The target was the anti-sigma factor antagonist from Streptosporangium: MRKLQGWEGQGRKLDTSIEDGPESAFTATSGLHGTTLVVRASGELDYCHTSVLRAELGRAWEGLRSPTLILDLSALTFCDSSGIGELLQARHHGLEEGVRLILTGVQGNLARRLNLAGLTQVFEVFPSLTEALEVA

The starting binder was a nanobody, numbered sequentially along its chain: QLQLVETGGGLVKPGGSLRLSCVVSGFGVSDGLMAWVRQAPGKELEWVSDILASVGLTYYADSVKGRFTISTDNAKNTLYLQMSSLKPEDTAVYYCARVMSPSLYEDYYWGQGTQVTVSS

The predicted pose of the binder on its target:
Amino acid sequence: MRKLQGWEGQGRKLDTSIEDGPESAFTATSGLHGTTLVVRASGELDYCHTSVLRAELGRAWEGLRSPTLILDLSALTFCDSSGIGELLQARHHGLEEGVRLILTGVQGNLARRLNLAGLTQVFEVFPSLTEALEVA
Amino acid sequence: QLQLVETGGGLVKPGGSLRLSCVVSGFGVSDGLMAWVRQAPGKELEWVSDILASVGLTYYADSVKGRFTISTDNAKNTLYLQMSSLKPEDTAVYYCARVMSPSLYEDYYWGQGTQVTVSS
């Protein structure tokens, strides 16, 4: 997709093909805003789908041009302990590589699950992608 | 109040083993993400391992994978690090911590540390 405004710049959506649309339980896409890579996760992040996010993050880490990656979780509808494990793995990778991992869209059930696990302050979180981009 | 007390360090030859313990009071070892970090002489702090015991997740730095095992004992409110196949580069002060920030170095609670020395 061509850049018009914001995170839809010259980056290409790498989420689902059109054929993966309404029947896919989980997708992950990435795009650039300036030099900041943004990965958006949508749907249900569970045991069956953590590998989809892991693969997209793997590509994002390899394509990084700045010390910051934003993971937009605003379109997640479900996240279990396997999903939390994948978020923690992303955090560990960022710590090892000196990359700032910022999460956005942590609200509702996801915020509650992170709180119950004692993880509320473990992640750097901003309320919206716009706010995250301002500090990236 | 909130305390973490590390024990179990000592002098060991290369290839040896040690088990570090961290007795926690004021909160539960399964209440959040618990970690082992270390600092070698003249170096910055290095993350070693962490555990989210409530859901059984463990993680290890590449430098220690296959040699170290993190675990907890809820009845004793204790975090452990079983260290095997020790190398001279494992020489460090080892700290246990409850992770309270995105940055490892900004964790809220640290113990006093226990010295591990691996030398022939």

All structures and binding effects described here were computed rather than measured, and they may be mistaken.

## Step 1: P102K

The starting binder served as the first template. In its CDR3 loop, P102 rested against the target's F123 and E124 and made a backbone hydrogen bond to R91. Introducing P102K sharply lowered the predicted affinity. The variant could not be placed reliably on the target, so no contacts explained the loss, and proline stayed.

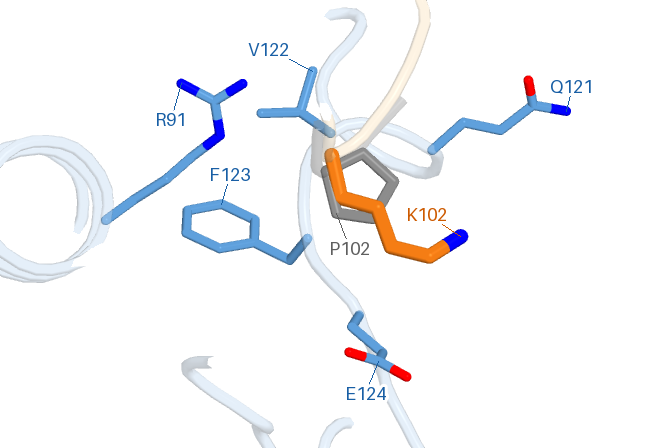
P102K beside target R91 and Q121 to E124, with the old side chain gray, the new one orange and target residues blue. Only one of the repeated predictions is pictured each time, with dashes for its possible hydrogen bonds; the description keeps to bonds found in a majority of the models.

## Step 2: S101G

S101G removed the side chain of the neighboring serine, whose backbone also hydrogen-bonded to target R91. The predicted effect was stronger binding, and the variant became the template. G101 only brushed the target's R91, Q121 and V122. No added contact explained the gain, though glycine may have let the loop settle into a tight space.

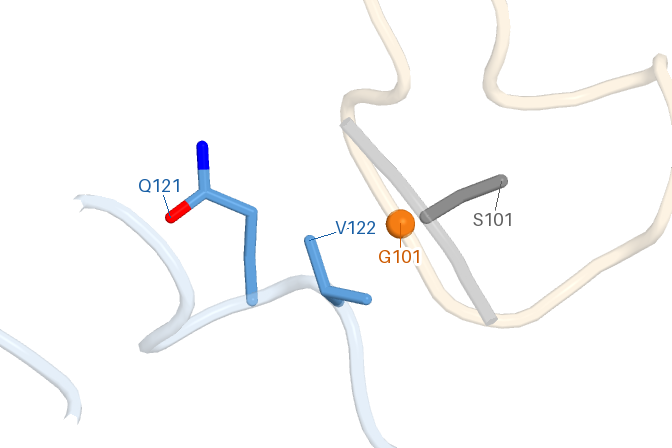
S101G beside target Q121 and V122.

## Step 3: L104R

L104R put a long, positively charged side chain in place of a CDR3 leucine that lay against target L95. In the model this helped binding, and the substitution was carried forward. R104 kept the L95 contact, hydrogen-bonded to target H92 and formed a salt bridge with E96, while the binder's D50 lost its hydrogen bond to H92. Arginine probably suited this helical surface because its stem could pack like leucine while its tip reached polar partners.

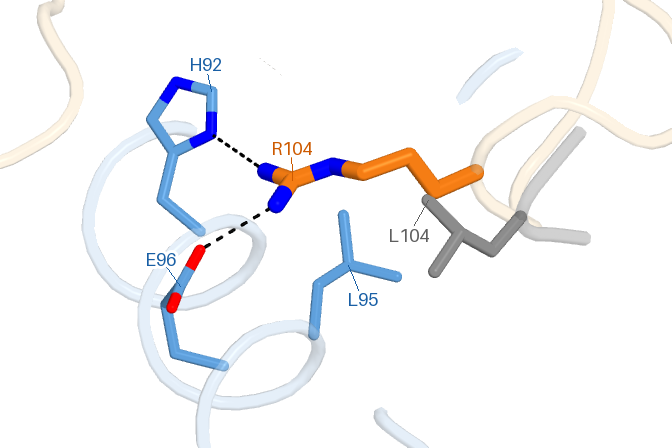
L104R with target H92, L95 and E96.

## Step 4: P102F

P102F exchanged the proline resting on target F123 and E124 for an aromatic residue. Predicted binding was on par with that of the template, which was retained. F102 kept both contacts and added a hydrogen bond between its backbone and that of target Q121. The site evidently had room for a larger ring but did not reward it.

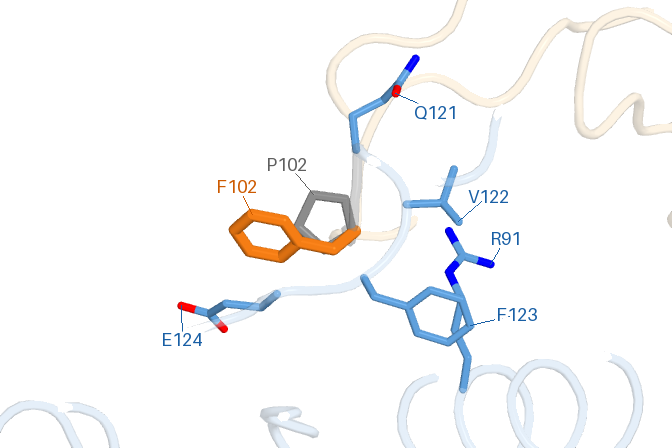
P102F with target R91 and Q121 to E124.

## Step 5: D31H

In CDR1, D31H replaced an aspartate that grazed target A117 and G118. The model returned essentially unaltered binding, and D31 stayed. Histidine settled against G118, and the binder's D50 regained its hydrogen bond to target H92, but these additions apparently mattered little.

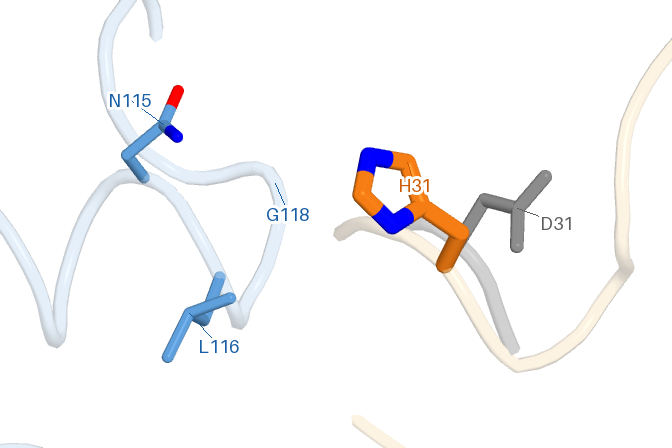
D31H near target N115, L116 and G118.

## Step 6: V99I

V99I slightly enlarged a CDR3 residue that lightly touched target R91 and V122. Computed binding stayed about where it was, so the template did not change. Isoleucine made the same faint contacts, suggesting that its extra carbon found little to grip. Elsewhere, the binder's R104 lost its hydrogen bond to target H92.

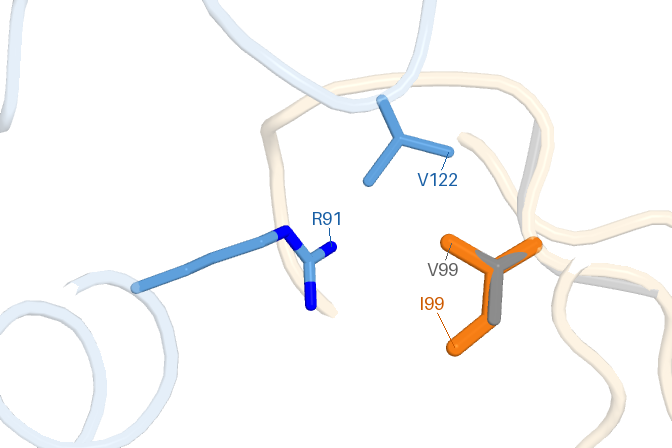
V99I with target R91 and V122.

## Step 7: R104K

The binder's R104 engaged target H92, L95 and E96, and R104K preserved its positive charge. Introducing this substitution lowered the predicted affinity, and arginine was kept. Lysine still lay against L95 but made neither the hydrogen bond nor the salt bridge, although the binder's D50 bonded to H92 again. Charge alone thus seemed insufficient without the reach and broad hydrogen-bonding head of arginine.

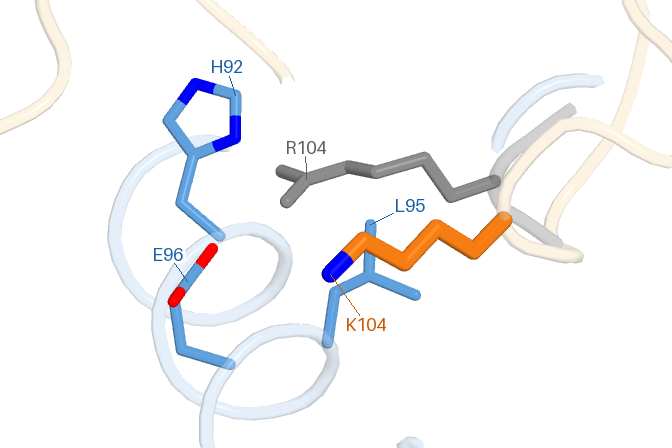
R104K with target H92, L95 and E96.

## Step 8: S54W

S54W placed a bulky ring at a CDR2 position where serine had only skimmed target A117. The expected effect was weaker binding, and the variant was set aside. Tryptophan did pack against A117, so the contacts alone did not account for the loss. Its bulk may have been awkward to accommodate at the rim of the site.

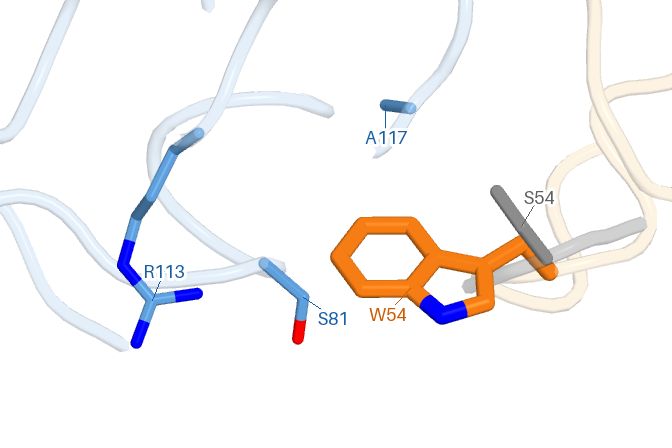
S54W near target S81, R113 and A117.

## Step 9: R104H

R104H substituted a shorter, mostly neutral residue for the arginine that contacted target H92, L95 and E96. In the prediction this hurt binding, and R104 remained. Like lysine, histidine retained only the packing against L95, which again suggested that arginine's advantage lay in its polar contacts.

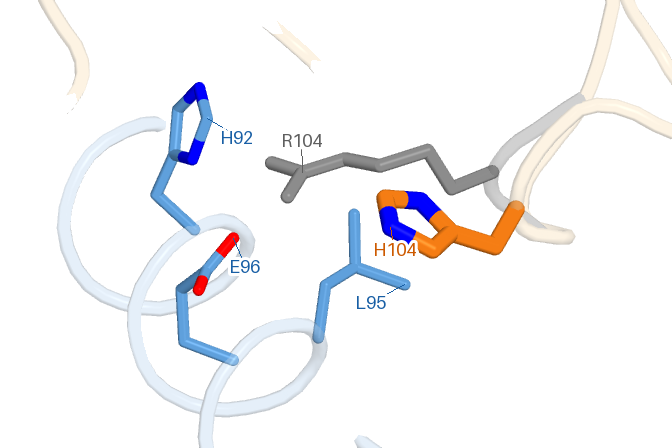
R104H with target H92, L95 and E96.

## Step 10: G101D

In the current template, the backbone of G101 hydrogen-bonded to target R91, and G101D added an acidic side chain there. Modelled binding was far worse than that of the template, so glycine stayed. No dependable binding arrangement emerged. Crowding or an altered loop shape was a plausible cause, consistent with the earlier preference for glycine over serine.

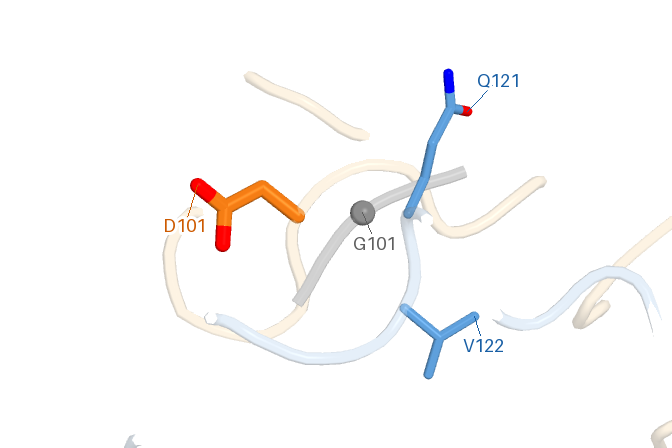
G101D beside target Q121 and V122.

## Step 11: P102L

P102L put a branched hydrophobic side chain where proline met target F123 and E124. The calculation showed binding practically unaltered, and proline was retained. Leucine kept those contacts and extended to target V122, while the hydrogen bond from the binder's D50 to target H92 returned. The position appeared to accept several nonpolar shapes, in contrast to charged lysine.

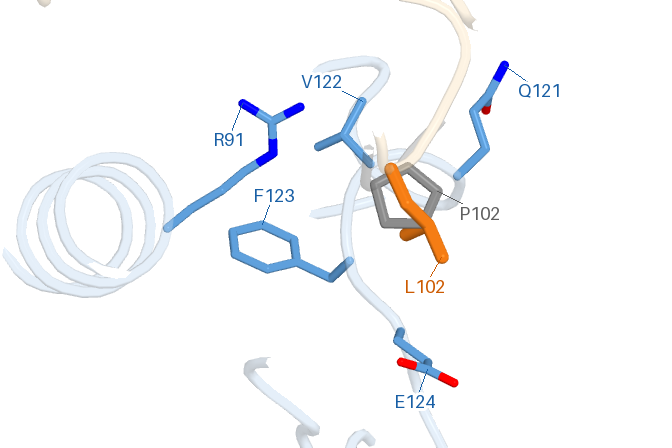
P102L with target R91 and Q121 to E124.

## Step 12: V99D

V99D introduced a negative charge where valine had loosely bordered target R91 and V122. Predicted binding got much worse, and the substitution was dropped. The binder adopted a different pose, in which D99 packed against and hydrogen-bonded with target S81 and formed a salt bridge with R113. Aspartate probably fitted poorly beside the nonpolar V122, and its new polar contacts did not appear to repay the loss of the original arrangement.

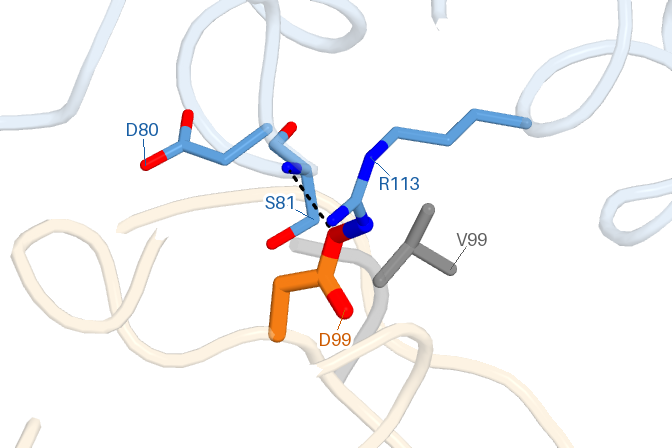
V99D with target D80, S81 and R113, the old binder laid onto the new pose.

## Step 13: L57F

In CDR2, L57 rested on target G85. Introducing L57F raised the predicted affinity, and this variant became the template. F57 spread across the target's G85, L88, Q89 and H92. The binder's V55 gained contact with target I84, while its Y59 gave up both its packing on L88 and a hydrogen bond to the G85 backbone. Glycine leaves a shallow hollow on a helix, and the flat ring probably covered this one better than leucine had.

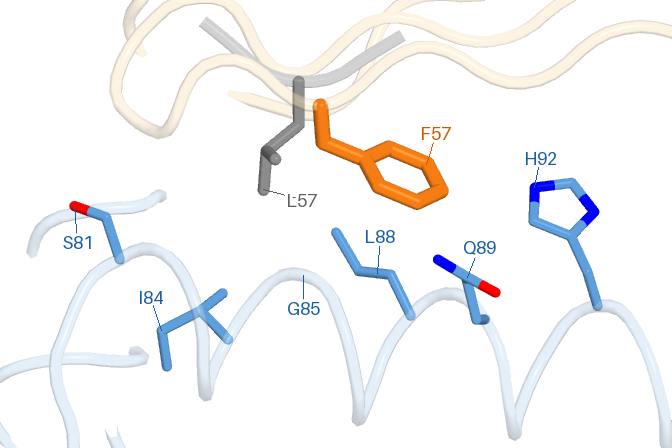
L57F with target S81, I84, G85, L88, Q89 and H92.

## Step 14: F57Y

F57Y added a hydroxyl to the ring lying over target G85, L88, Q89 and H92. Binding was expected to be neither stronger nor weaker, so F57 stayed. Tyrosine packed only against G85 and L88, which suggested that aromatic cover of this patch mattered more than the contacts with Q89 and H92.

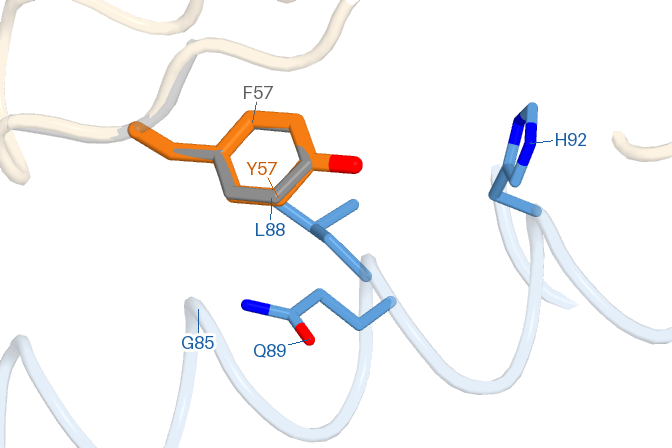
F57Y with target G85, L88, Q89 and H92.

## Step 15: R104E

R104E reversed the charge of the arginine, which in this template hydrogen-bonded to target H92 and lay against L95. The substitution was predicted to hurt binding and was not kept. Glutamate held only the L95 contact, as lysine and histidine had. The missing hydrogen bond was a probable cause, perhaps compounded by repulsion from the target's E96.

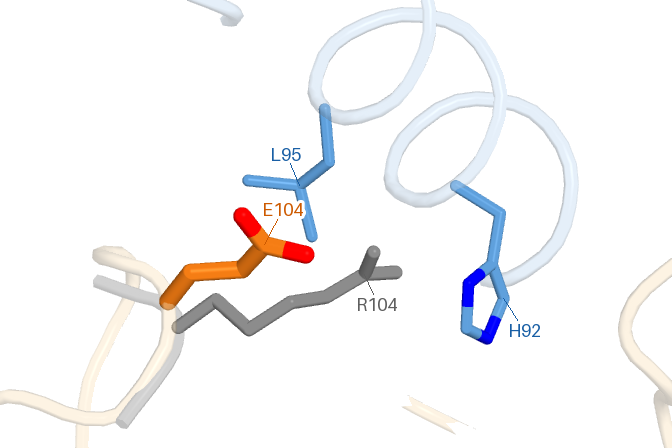
R104E with target H92 and L95.

## Step 16: G32L

G32L added a side chain to a CDR1 glycine in marginal contact with target A117 and G118. Computed binding was level with that of the template, and glycine remained. L32 found no lasting partner on the target. The binder's L33 gained contacts with target L119 and V122 as its V99 lost contact with V122, so packing seemed merely to have been redistributed.

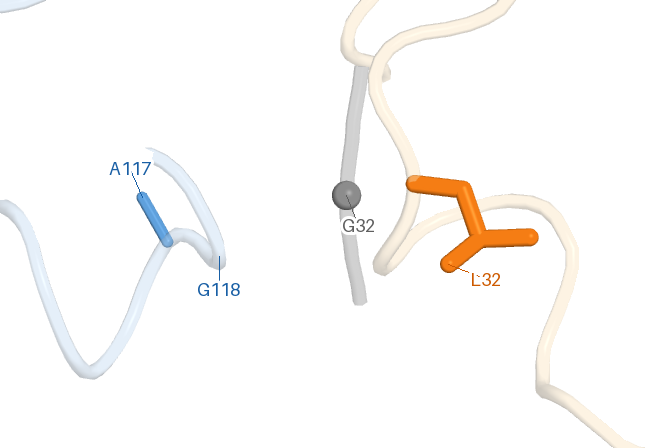
G32L near target A117 and G118.

## Step 17: G101N

G101N placed a neutral amide on the residue whose backbone bonded to target R91. The model indicated severely impaired binding, and the template stood. As with aspartate, no trustworthy pose was obtained. Because asparagine is uncharged, the shared difficulty was more likely side-chain bulk or lost backbone freedom than charge.

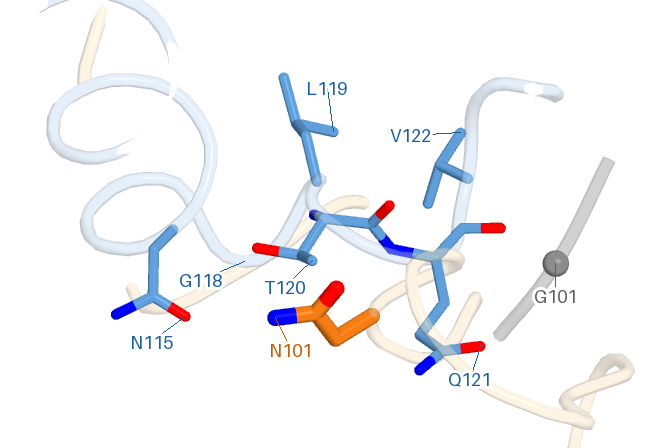
G101N with target N115 and G118 to V122, the variant laid onto the earlier design's pose.

## What the predictions favored

The best design of the series carried S101G, L104R and L57F, and its predicted binding was far better than that of the starting binder.

Its sequence was: QLQLVETGGGLVKPGGSLRLSCVVSGFGVSDGLMAWVRQAPGKELEWVSDILASVGFTYYADSVKGRFTISTDNAKNTLYLQMSSLKPEDTAVYYCARVMGPSRYEDYYWGQGTQVTVSS

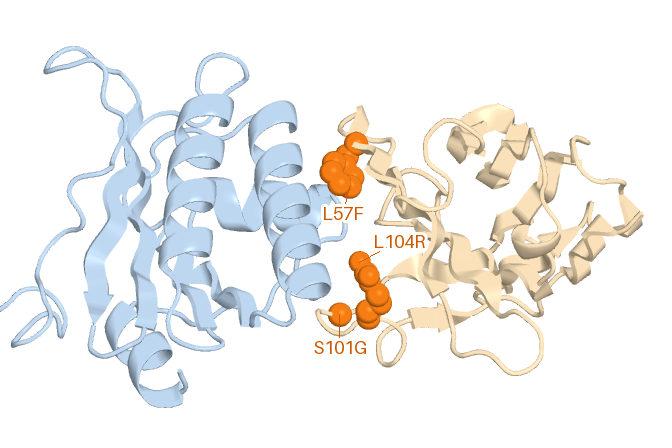
The final complex, with the target pale blue, the binder pale orange and the side chains changed by S101G, L104R and L57F as orange spheres.

The confidently modelled interface joined a helical face of the target to an adjacent loop. On the helix, the binder's F57 covered G85, L88, Q89 and H92, and its V55 met S81 and I84. Target H92 was a hub, also contacted by the binder's W47, D50, Y59 and R104, with D50 and R104 supplying hydrogen bonds. The binder's L52 spanned target L88 and L119, while its V99 and P102 rested on the target loop at V122 and E124, respectively. Binder positions 47, 50, 52, 55 and 59 were never varied, so their preferences remained untested.

The predictions favored a binder with an aromatic ring at 57, glycine at 101 with its backbone against target R91, and arginine at 104 to pack on target L95 while bonding to H92. They favored nonpolar residues facing the target loop: valine or isoleucine at 99, and proline, leucine or phenylalanine at 102. The substitutions at 31 and 32 made little difference. The choices they disfavored were tryptophan at 54, replacements for arginine at 104 and, most strongly, aspartate at 99, lysine at 102, and aspartate or asparagine at 101.